Interviewer: What is the target, and where does the binder sit on it?

Designer: It is a TetR-type helix-turn-helix protein from Bacillales. The site is a mostly helical surface with adjoining loops, including the chain's C-terminal tail. Our minibinder has 65 residues and three helices. All structures and binding effects here come from computation, not from measurement in a laboratory.

Interviewer: The target sequence is: MSPREDQQSRKQHILEAAAVLFAERGYYKTTTADVARAVGVTQPYVFHFFKSKEELYLAVLEQASKQIYYAFESVEARPEELKESLGLAFAKLLETHRNEILLVMMSYAIPEPAVREFTRQCFDVVYDRLKARFEQAGFPNPGNEASAFIGTGLVISLSESVGLSKLLPWC

The starting binder, our first template, is: VKSEEARRTLRAALAFIAYAISTSGGADLSPEERRRELRRRARRIFKEHGADFTDEDIDEVLREQ

Here is the predicted structure of the unmutated complex.
Amino acid sequence: MSPREDQQSRKQHILEAAAVLFAERGYYKTTTADVARAVGVTQPYVFHFFKSKEELYLAVLEQASKQIYYAFESVEARPEELKESLGLAFAKLLETHRNEILLVMMSYAIPEPAVREFTRQCFDVVYDRLKARFEQAGFPNPGNEASAFIGTGLVISLSESVGLSKLLPWC
Amino acid sequence: VKSEEARRTLRAALAFIAYAISTSGGADLSPEERRRELRRRARRIFKEHGADFTDEDIDEVLREQ
Repeated sequence: MSPREDQQSRKQHILEAAAVLFAERGYYKTTTADVARAVGVTQPYVFHFFKSKEELYLAVLEQASKQIYYAFESVEARPEELKESLGLAFAKLLETHRNEILLVMMSYAIPEPAVREFTRQCFDVVYDRLKARFEQAGFPNPGNEASAFIGTGLVISLSESVGLSKLLPWC
Repeated sequence: VKSEEARRTLRAALAFIAYAISTSGGADLSPEERRRELRRRARRIFKEHGADFTDEDIDEVLREQ
């Protein structure tokens, strides 16, 4: 493993530990010292990669948002199955990257200006890309479809976070 | 028997399918018709995308309500 690949692997390990701690304890109660302890490294070592808790948190969100963008871009489906196929892609991310995805979906609740701006940009990108997918598939109101899809994702995220499955829209 | 992680994935996927039915004219369906349509779409989508969920898995999650 090259030095660059080894450094990238170490950075990734910090990000993964941070996602768990932020998801378990929330943004305000989590410190970079907590993350360092969880990884088994020193706090100066974490500072080598991330100069603040806010920078670390935004890096976790950024990585998770890219996984969402990629998962949706990778979907190939007929128009009549597009919503369900995108939905399955999101559901699989909740299985494989639960903490990171839930952090993105709940990031609107953190009032810090940098986090709100990142959250705004993230959902702006997701909305535009979903709208484009629905428009290309011939949906008459692609913006409404994008909003409804995001809304469904938020209800699922809430249901998962608090264990309240009756929120889910079955028949 | 599926793991808790797999059941969560299945619940999320079924929620999106149910929402898709509601937004594609499913408002006219009876509750039983909607559940039947949900099962039909789920089987097709899971097969097409290689998701390993059986009819029994689907029915188990649907009974949680």

What does Y19Q, in the binder's first helix, do?

Designer: The design ranks higher and becomes the template. The tyrosine lies against the target's A148 and T152, whereas the glutamine hydrogen-bonds to target W170. A slimmer, flexible polar side chain may suit this spot better than a ring.

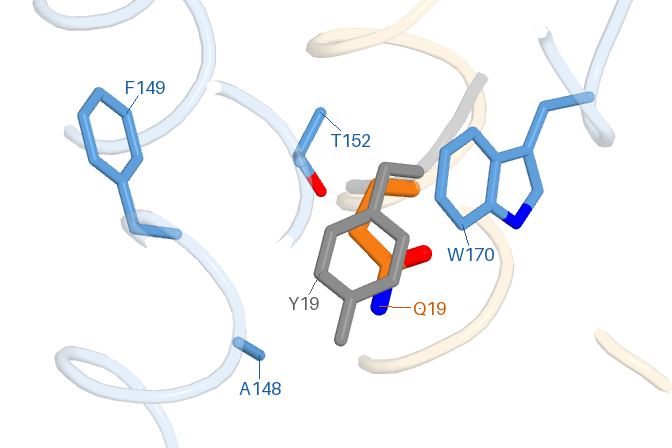
Y19Q is shown with the old side chain in gray, the new one in orange, and target A148, F149, T152 and W170 in blue. Only one of the repeated predictions is pictured each time, with dashes for its possible hydrogen bonds; the text goes by what most predictions agree on, which may be fewer bonds.

Interviewer: What about T23N in the first helix together with H49S in the second?

Designer: That pair ranks lower. T23 hydrogen-bonds to target K83, which asparagine only grazes. H49 rests against target S85 and L88 and hydrogen-bonds to S85 and, through backbone, K92; the short serine hardly reaches the surface. Either loss could be responsible.

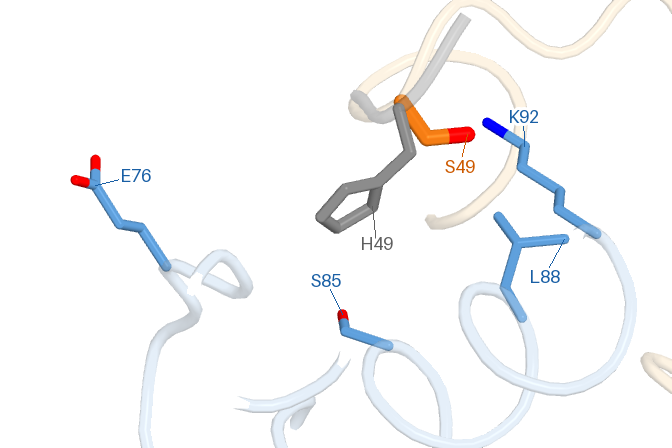
H49S is shown with target S85, L88 and K92.

Interviewer: How does A20E, in the first helix, fare?

Designer: Its ranking is about the same, so the template stays. The alanine nestles against target K83 and E84. Glutamate adds a salt bridge to K83, but also sits against the acidic E84, which may cancel the benefit.

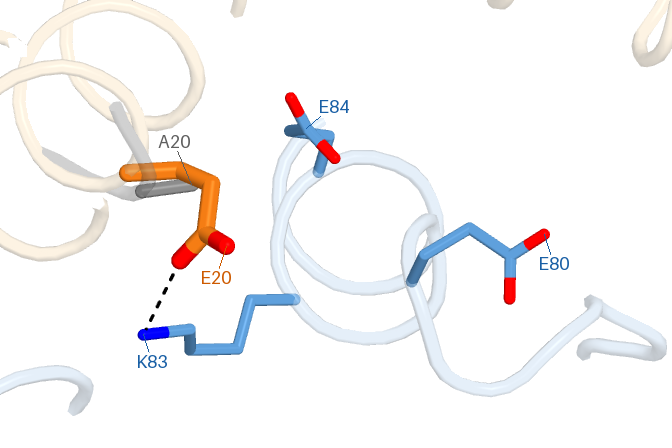
A20E is shown with target E80, K83 and E84.

Interviewer: And R8Y, early in that helix?

Designer: The modelled interaction gets weaker. R8 lies along target R98 and E160 and forms a salt bridge with E160. Tyrosine touches E160 but cannot pair with its charge. That pairing seems worth more than relief from the like charge of R98.

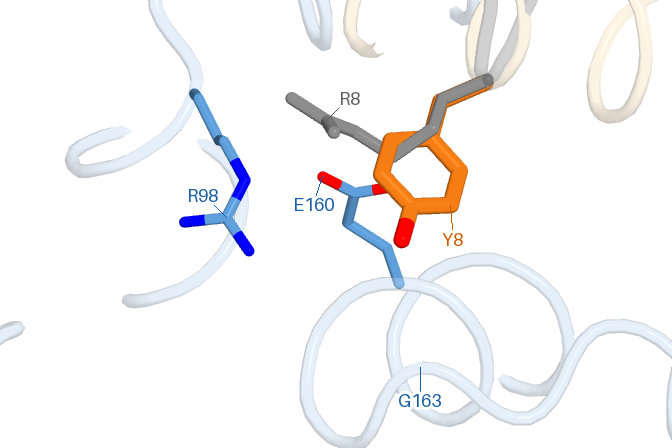
R8Y is shown with target R98 and E160.

Interviewer: What happens with F46L and H49F, both in the second helix?

Designer: The design ranks worse. Leucine at 46 keeps the phenylalanine's contact with target L88. The new ring at 49 meets target L88 and A89 but lacks the histidine's hydrogen bonds. Their loss is a plausible cause, though F46L may contribute.

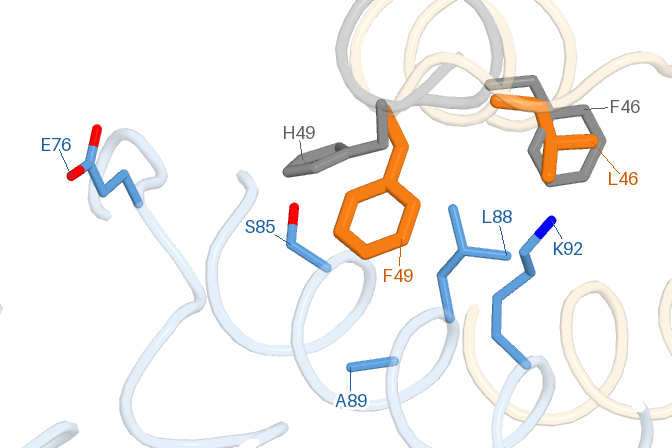
F46L and H49F are shown with target S85, L88, A89 and K92.

Interviewer: In the same helix, what about L38I with E48K?

Designer: Together they are predicted to stabilize the complex, and both enter the template. E48 pairs with target R78 but sits near the acidic E81; lysine forms a salt bridge with E81 instead. L38 has no lasting target contact, and isoleucine just brushes W170. Elsewhere, binder A15 settles against target P169 and W170, and binder R34 gains a hydrogen bond to P169's backbone. The charge reversal is an appealing explanation, but neither substitution appears alone.

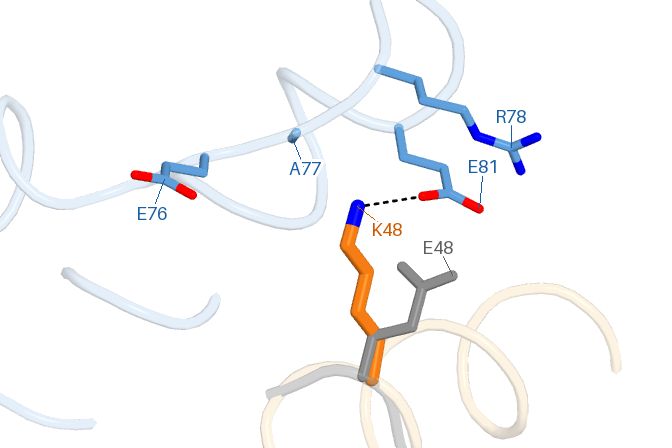
E48K is shown with target R78 and E81.

Interviewer: How does A13M, in the first helix, compare?

Designer: It ranks far lower. The alanine only skims target L88 and A91, and methionine presses against both. Meanwhile, binder T9 loses its hydrogen bond to target E95, R34 loses its bond to P169, and F46 leaves L88. The added bulk probably displaces its neighbors.

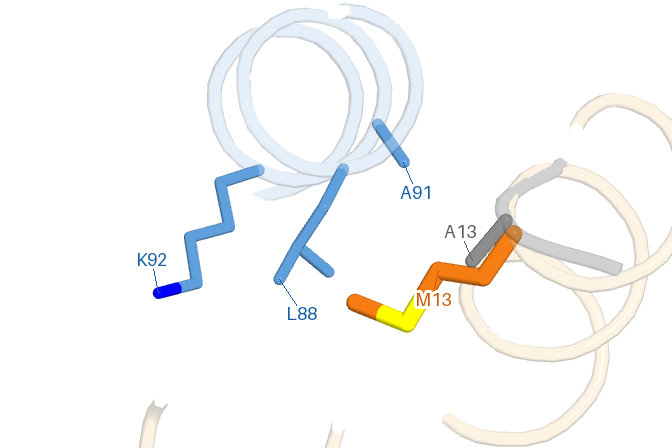
A13M is shown with target L88, A91 and K92.

Interviewer: And next door, A12L?

Designer: This is expected to be a much weaker binder. A12 fits against target A91 and I156. Leucine reaches L94, I156, E160 and L168, but binder R8 comes away from target R98, and A51 from L88. I infer that a small residue lets the helix seat properly, which extra hydrophobic contact cannot make up for.

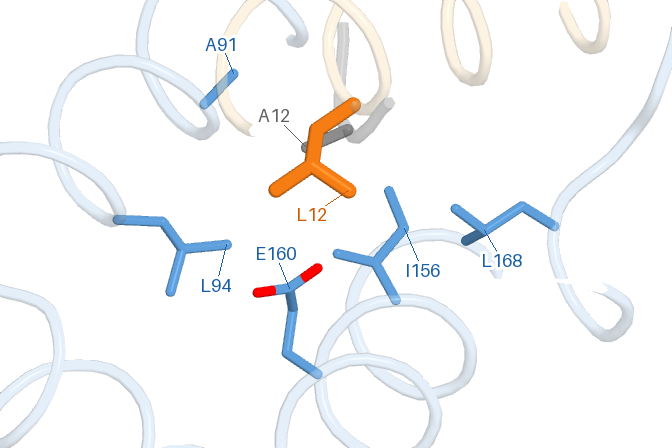
A12L is shown with target A91, L94, I156, E160 and L168.

Interviewer: What does F16I do, one turn along?

Designer: It is predicted to destabilize the complex substantially. The phenylalanine fills a pocket formed by target G87, F90, F149, T152 and I156. Isoleucine keeps only G87 and I156. Shorter and branched, it likely leaves the pocket underfilled, and it gives up the contacts with the target's aromatic rings.

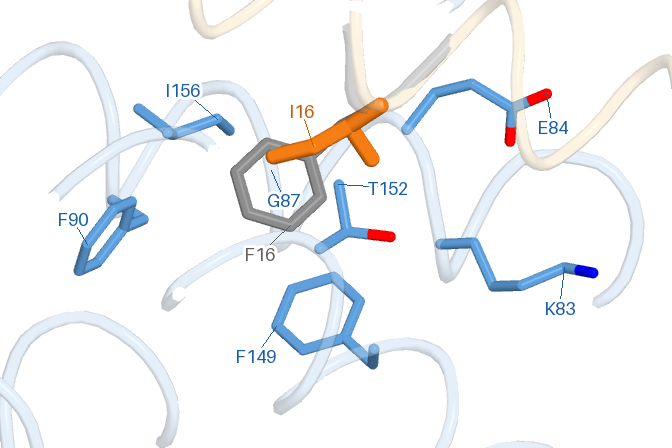
F16I is shown with target G87, F90, F149, T152 and I156.

Interviewer: What about R41Q in the second helix?

Designer: The design ranks much worse. R41 forms a salt bridge with target E84, while the shorter, neutral glutamine finds no stable partner on the target. This points to an important charge pair.

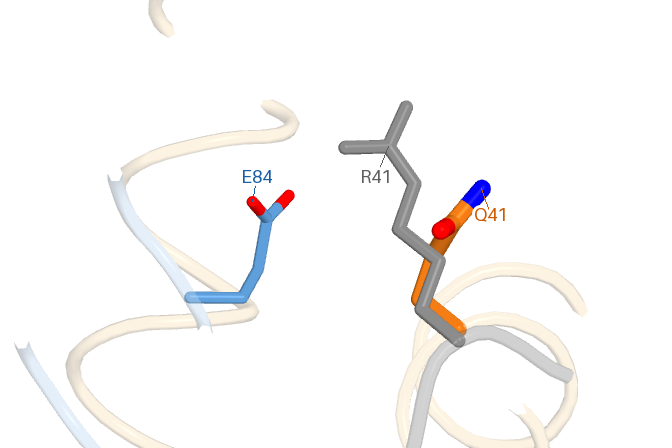
R41Q is shown with target E84.

Interviewer: How does H49L fare by itself?

Designer: The modelled interaction gets far weaker. Leucine still rests on target S85 and L88 but loses the hydrogen bonds to S85 and K92, and binder I45 and A51 slip off L88. Serine and phenylalanine also lose those bonds in their paired designs, suggesting that histidine's combination of shape and polarity matters.

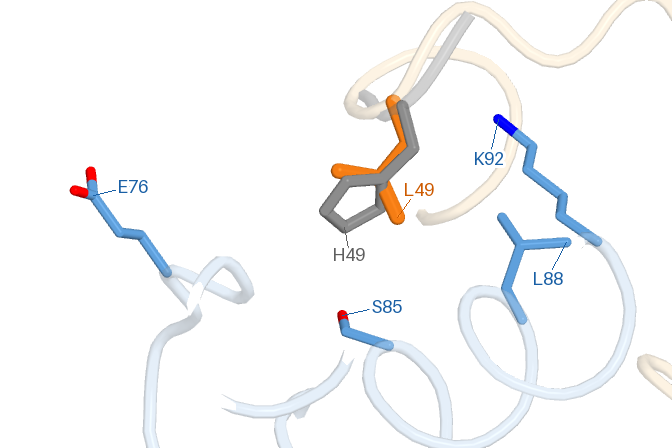
H49L is shown with target S85, L88 and K92.

Interviewer: Returning to position 20, what about A20K?

Designer: It ranks far below the template. Lysine keeps the alanine's contacts, adding a salt bridge to target E84 and a hydrogen bond to E80's backbone. However, binder T23 loses its bond to K83, and Q65 its bond to S165. Since glutamate is tolerated here, size alone is an unlikely cause; a positive charge beside target K83 may be the trouble.

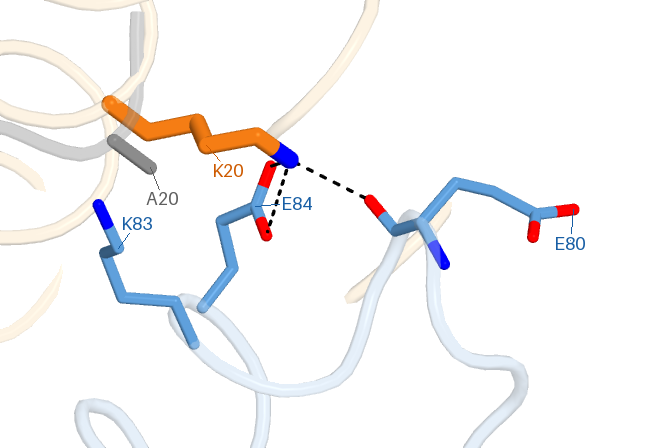
A20K is shown with target E80, K83 and E84.

Interviewer: And A13I combined with Q65R, at the binder's C-terminus?

Designer: A much weaker binder is expected. Arginine trades the glutamine's hydrogen bond to target S165 for backbone bonds to K166 and L168. Isoleucine crowds against target L88 and A91, and as with A13M, the T9 bond to E95 and the F46 contact with L88 disappear. Binder H49 also loses its bond to S85. The resemblance implicates bulk at 13, but leaves the effect of Q65R unresolved.

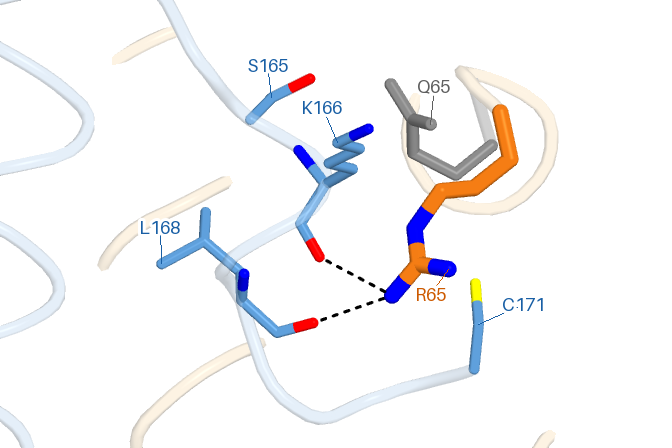
Q65R is shown with target S165, K166, L168 and C171.

Interviewer: What does R34W do in the second helix?

Designer: It ranks lower. The arginine's hydrogen bond to the backbone of target P169 gives way to tryptophan lying against W170. Binder Q65 also loses its bond to S165, so the large ring may disturb the fit along the target's tail.

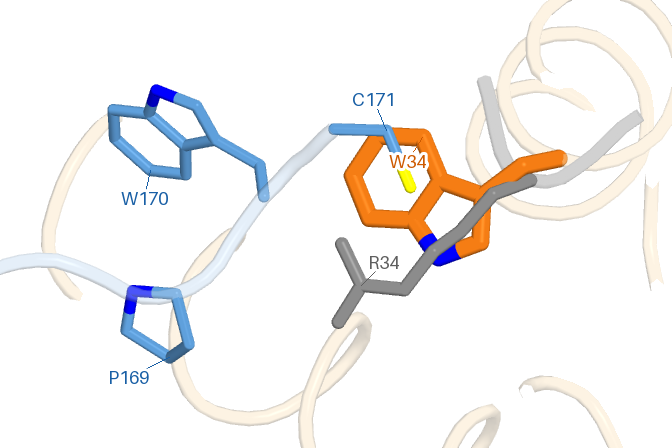
R34W is shown with target P169, W170 and C171.

Interviewer: What about L14K in the first helix?

Designer: That substitution is predicted to destabilize the complex greatly. L14 lies against target W170, whereas lysine merely grazes C171. Binder R11 and A15 lose W170 as well, although R34 moves onto it. A charge here probably disrupts the nonpolar cradle around that tryptophan.

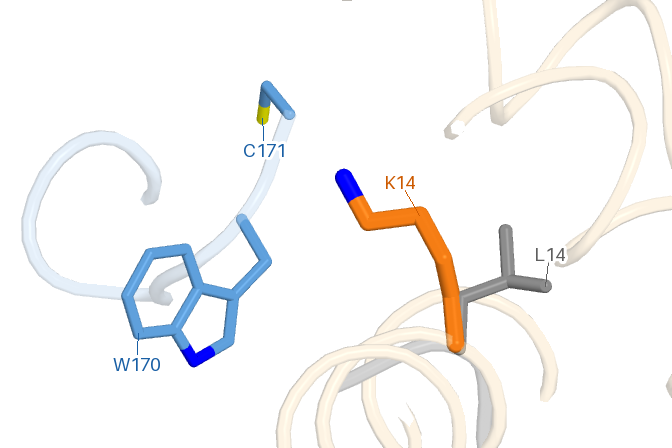
L14K is shown with target W170 and C171.

Interviewer: And R34F?

Designer: The ranking is essentially unchanged, and the template keeps its arginine. Like tryptophan, phenylalanine exchanges the P169 bond for contact with target W170, so that bond appears dispensable. The smaller ring leaves Q65's bond intact, which may explain the difference.

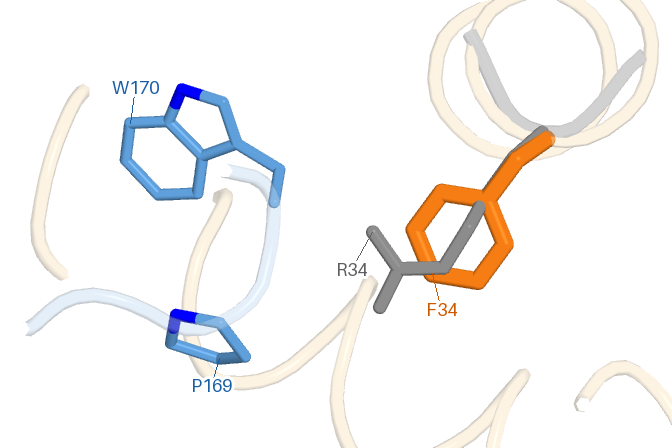
R34F is shown with target P169 and W170.

Interviewer: How does R11I, in the first helix, fare?

Designer: The modelled interaction weakens. R11 stretches along target L168 and W170, while isoleucine reaches only W170. The arginine's length seems useful for covering this hydrophobic patch, even without a salt bridge.

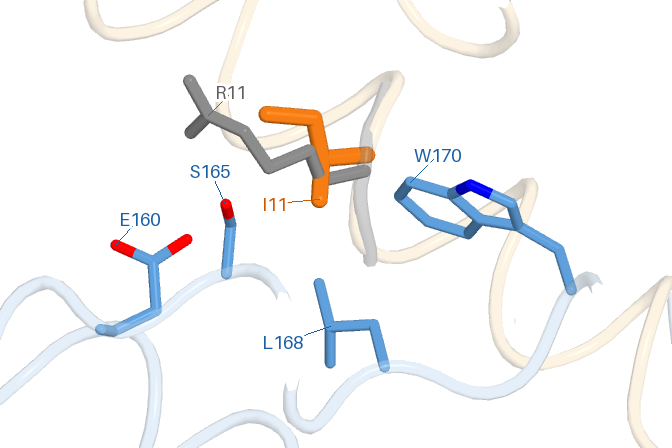
R11I is shown with target L168 and W170.

Interviewer: What happens with S24D, late in that helix?

Designer: The design ranks better and becomes the template. Serine makes no consistent target contact, while aspartate forms a salt bridge with K83. That apparently outweighs the nearby negative charges of target E84 and E145, and the loss of contacts made by binder R34, A51 and Q65.

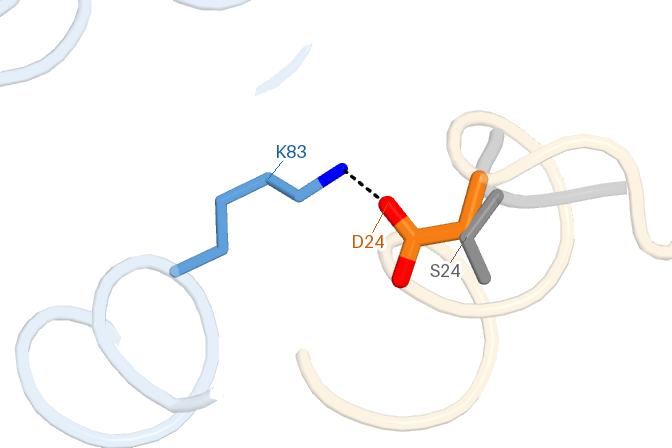
S24D is shown with target K83.

Interviewer: Which design is best overall?

Designer: This last one, carrying Y19Q, S24D, L38I and E48K. It ranks far higher than the start, and its interface is predicted with confidence. In this model, Q19 rests against target T152 without the earlier bond to W170.

Its sequence is: VKSEEARRTLRAALAFIAQAISTDGGADLSPEERRREIRRRARRIFKKHGADFTDEDIDEVLREQ

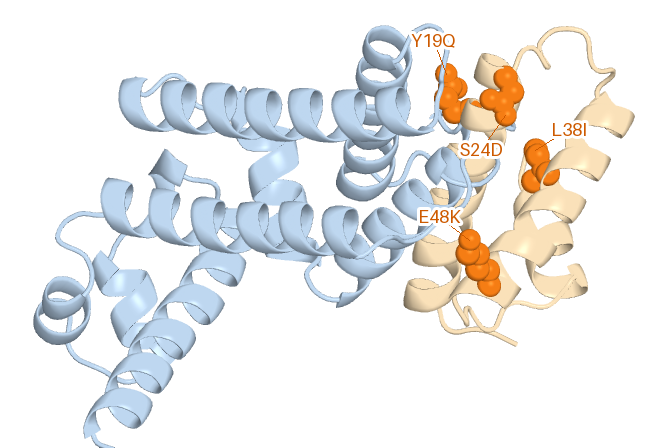
The final complex is shown with the target in pale blue, the binder in pale orange, and side chains that differ from the start as orange spheres.

Interviewer: So what does this target want from a binder?

Designer: The predictions favor a closely seated first helix, with an aromatic F16 filling the pocket by target F90 and F149, and small alanines at 12 and 13. Target W170 is best met by a nonpolar L14, with the long R11 also covering L168. At 19, glutamine is preferred to tyrosine.

Around that core, they favor matched charges: binder R8 with target E160, R41 with E84, and D24 with K83. Lysine at 48 pairs with E81, though its benefit is seen only alongside L38I. Position 49 does best with histidine, which both fits the surface and makes hydrogen bonds.

They disfavor bulk at 12 or 13, lysine at 14 or 20, tryptophan at 34, and trading the salt bridges at 8 and 41 for neutral side chains. Added contact seems to help only when the rest of the binder stays well seated.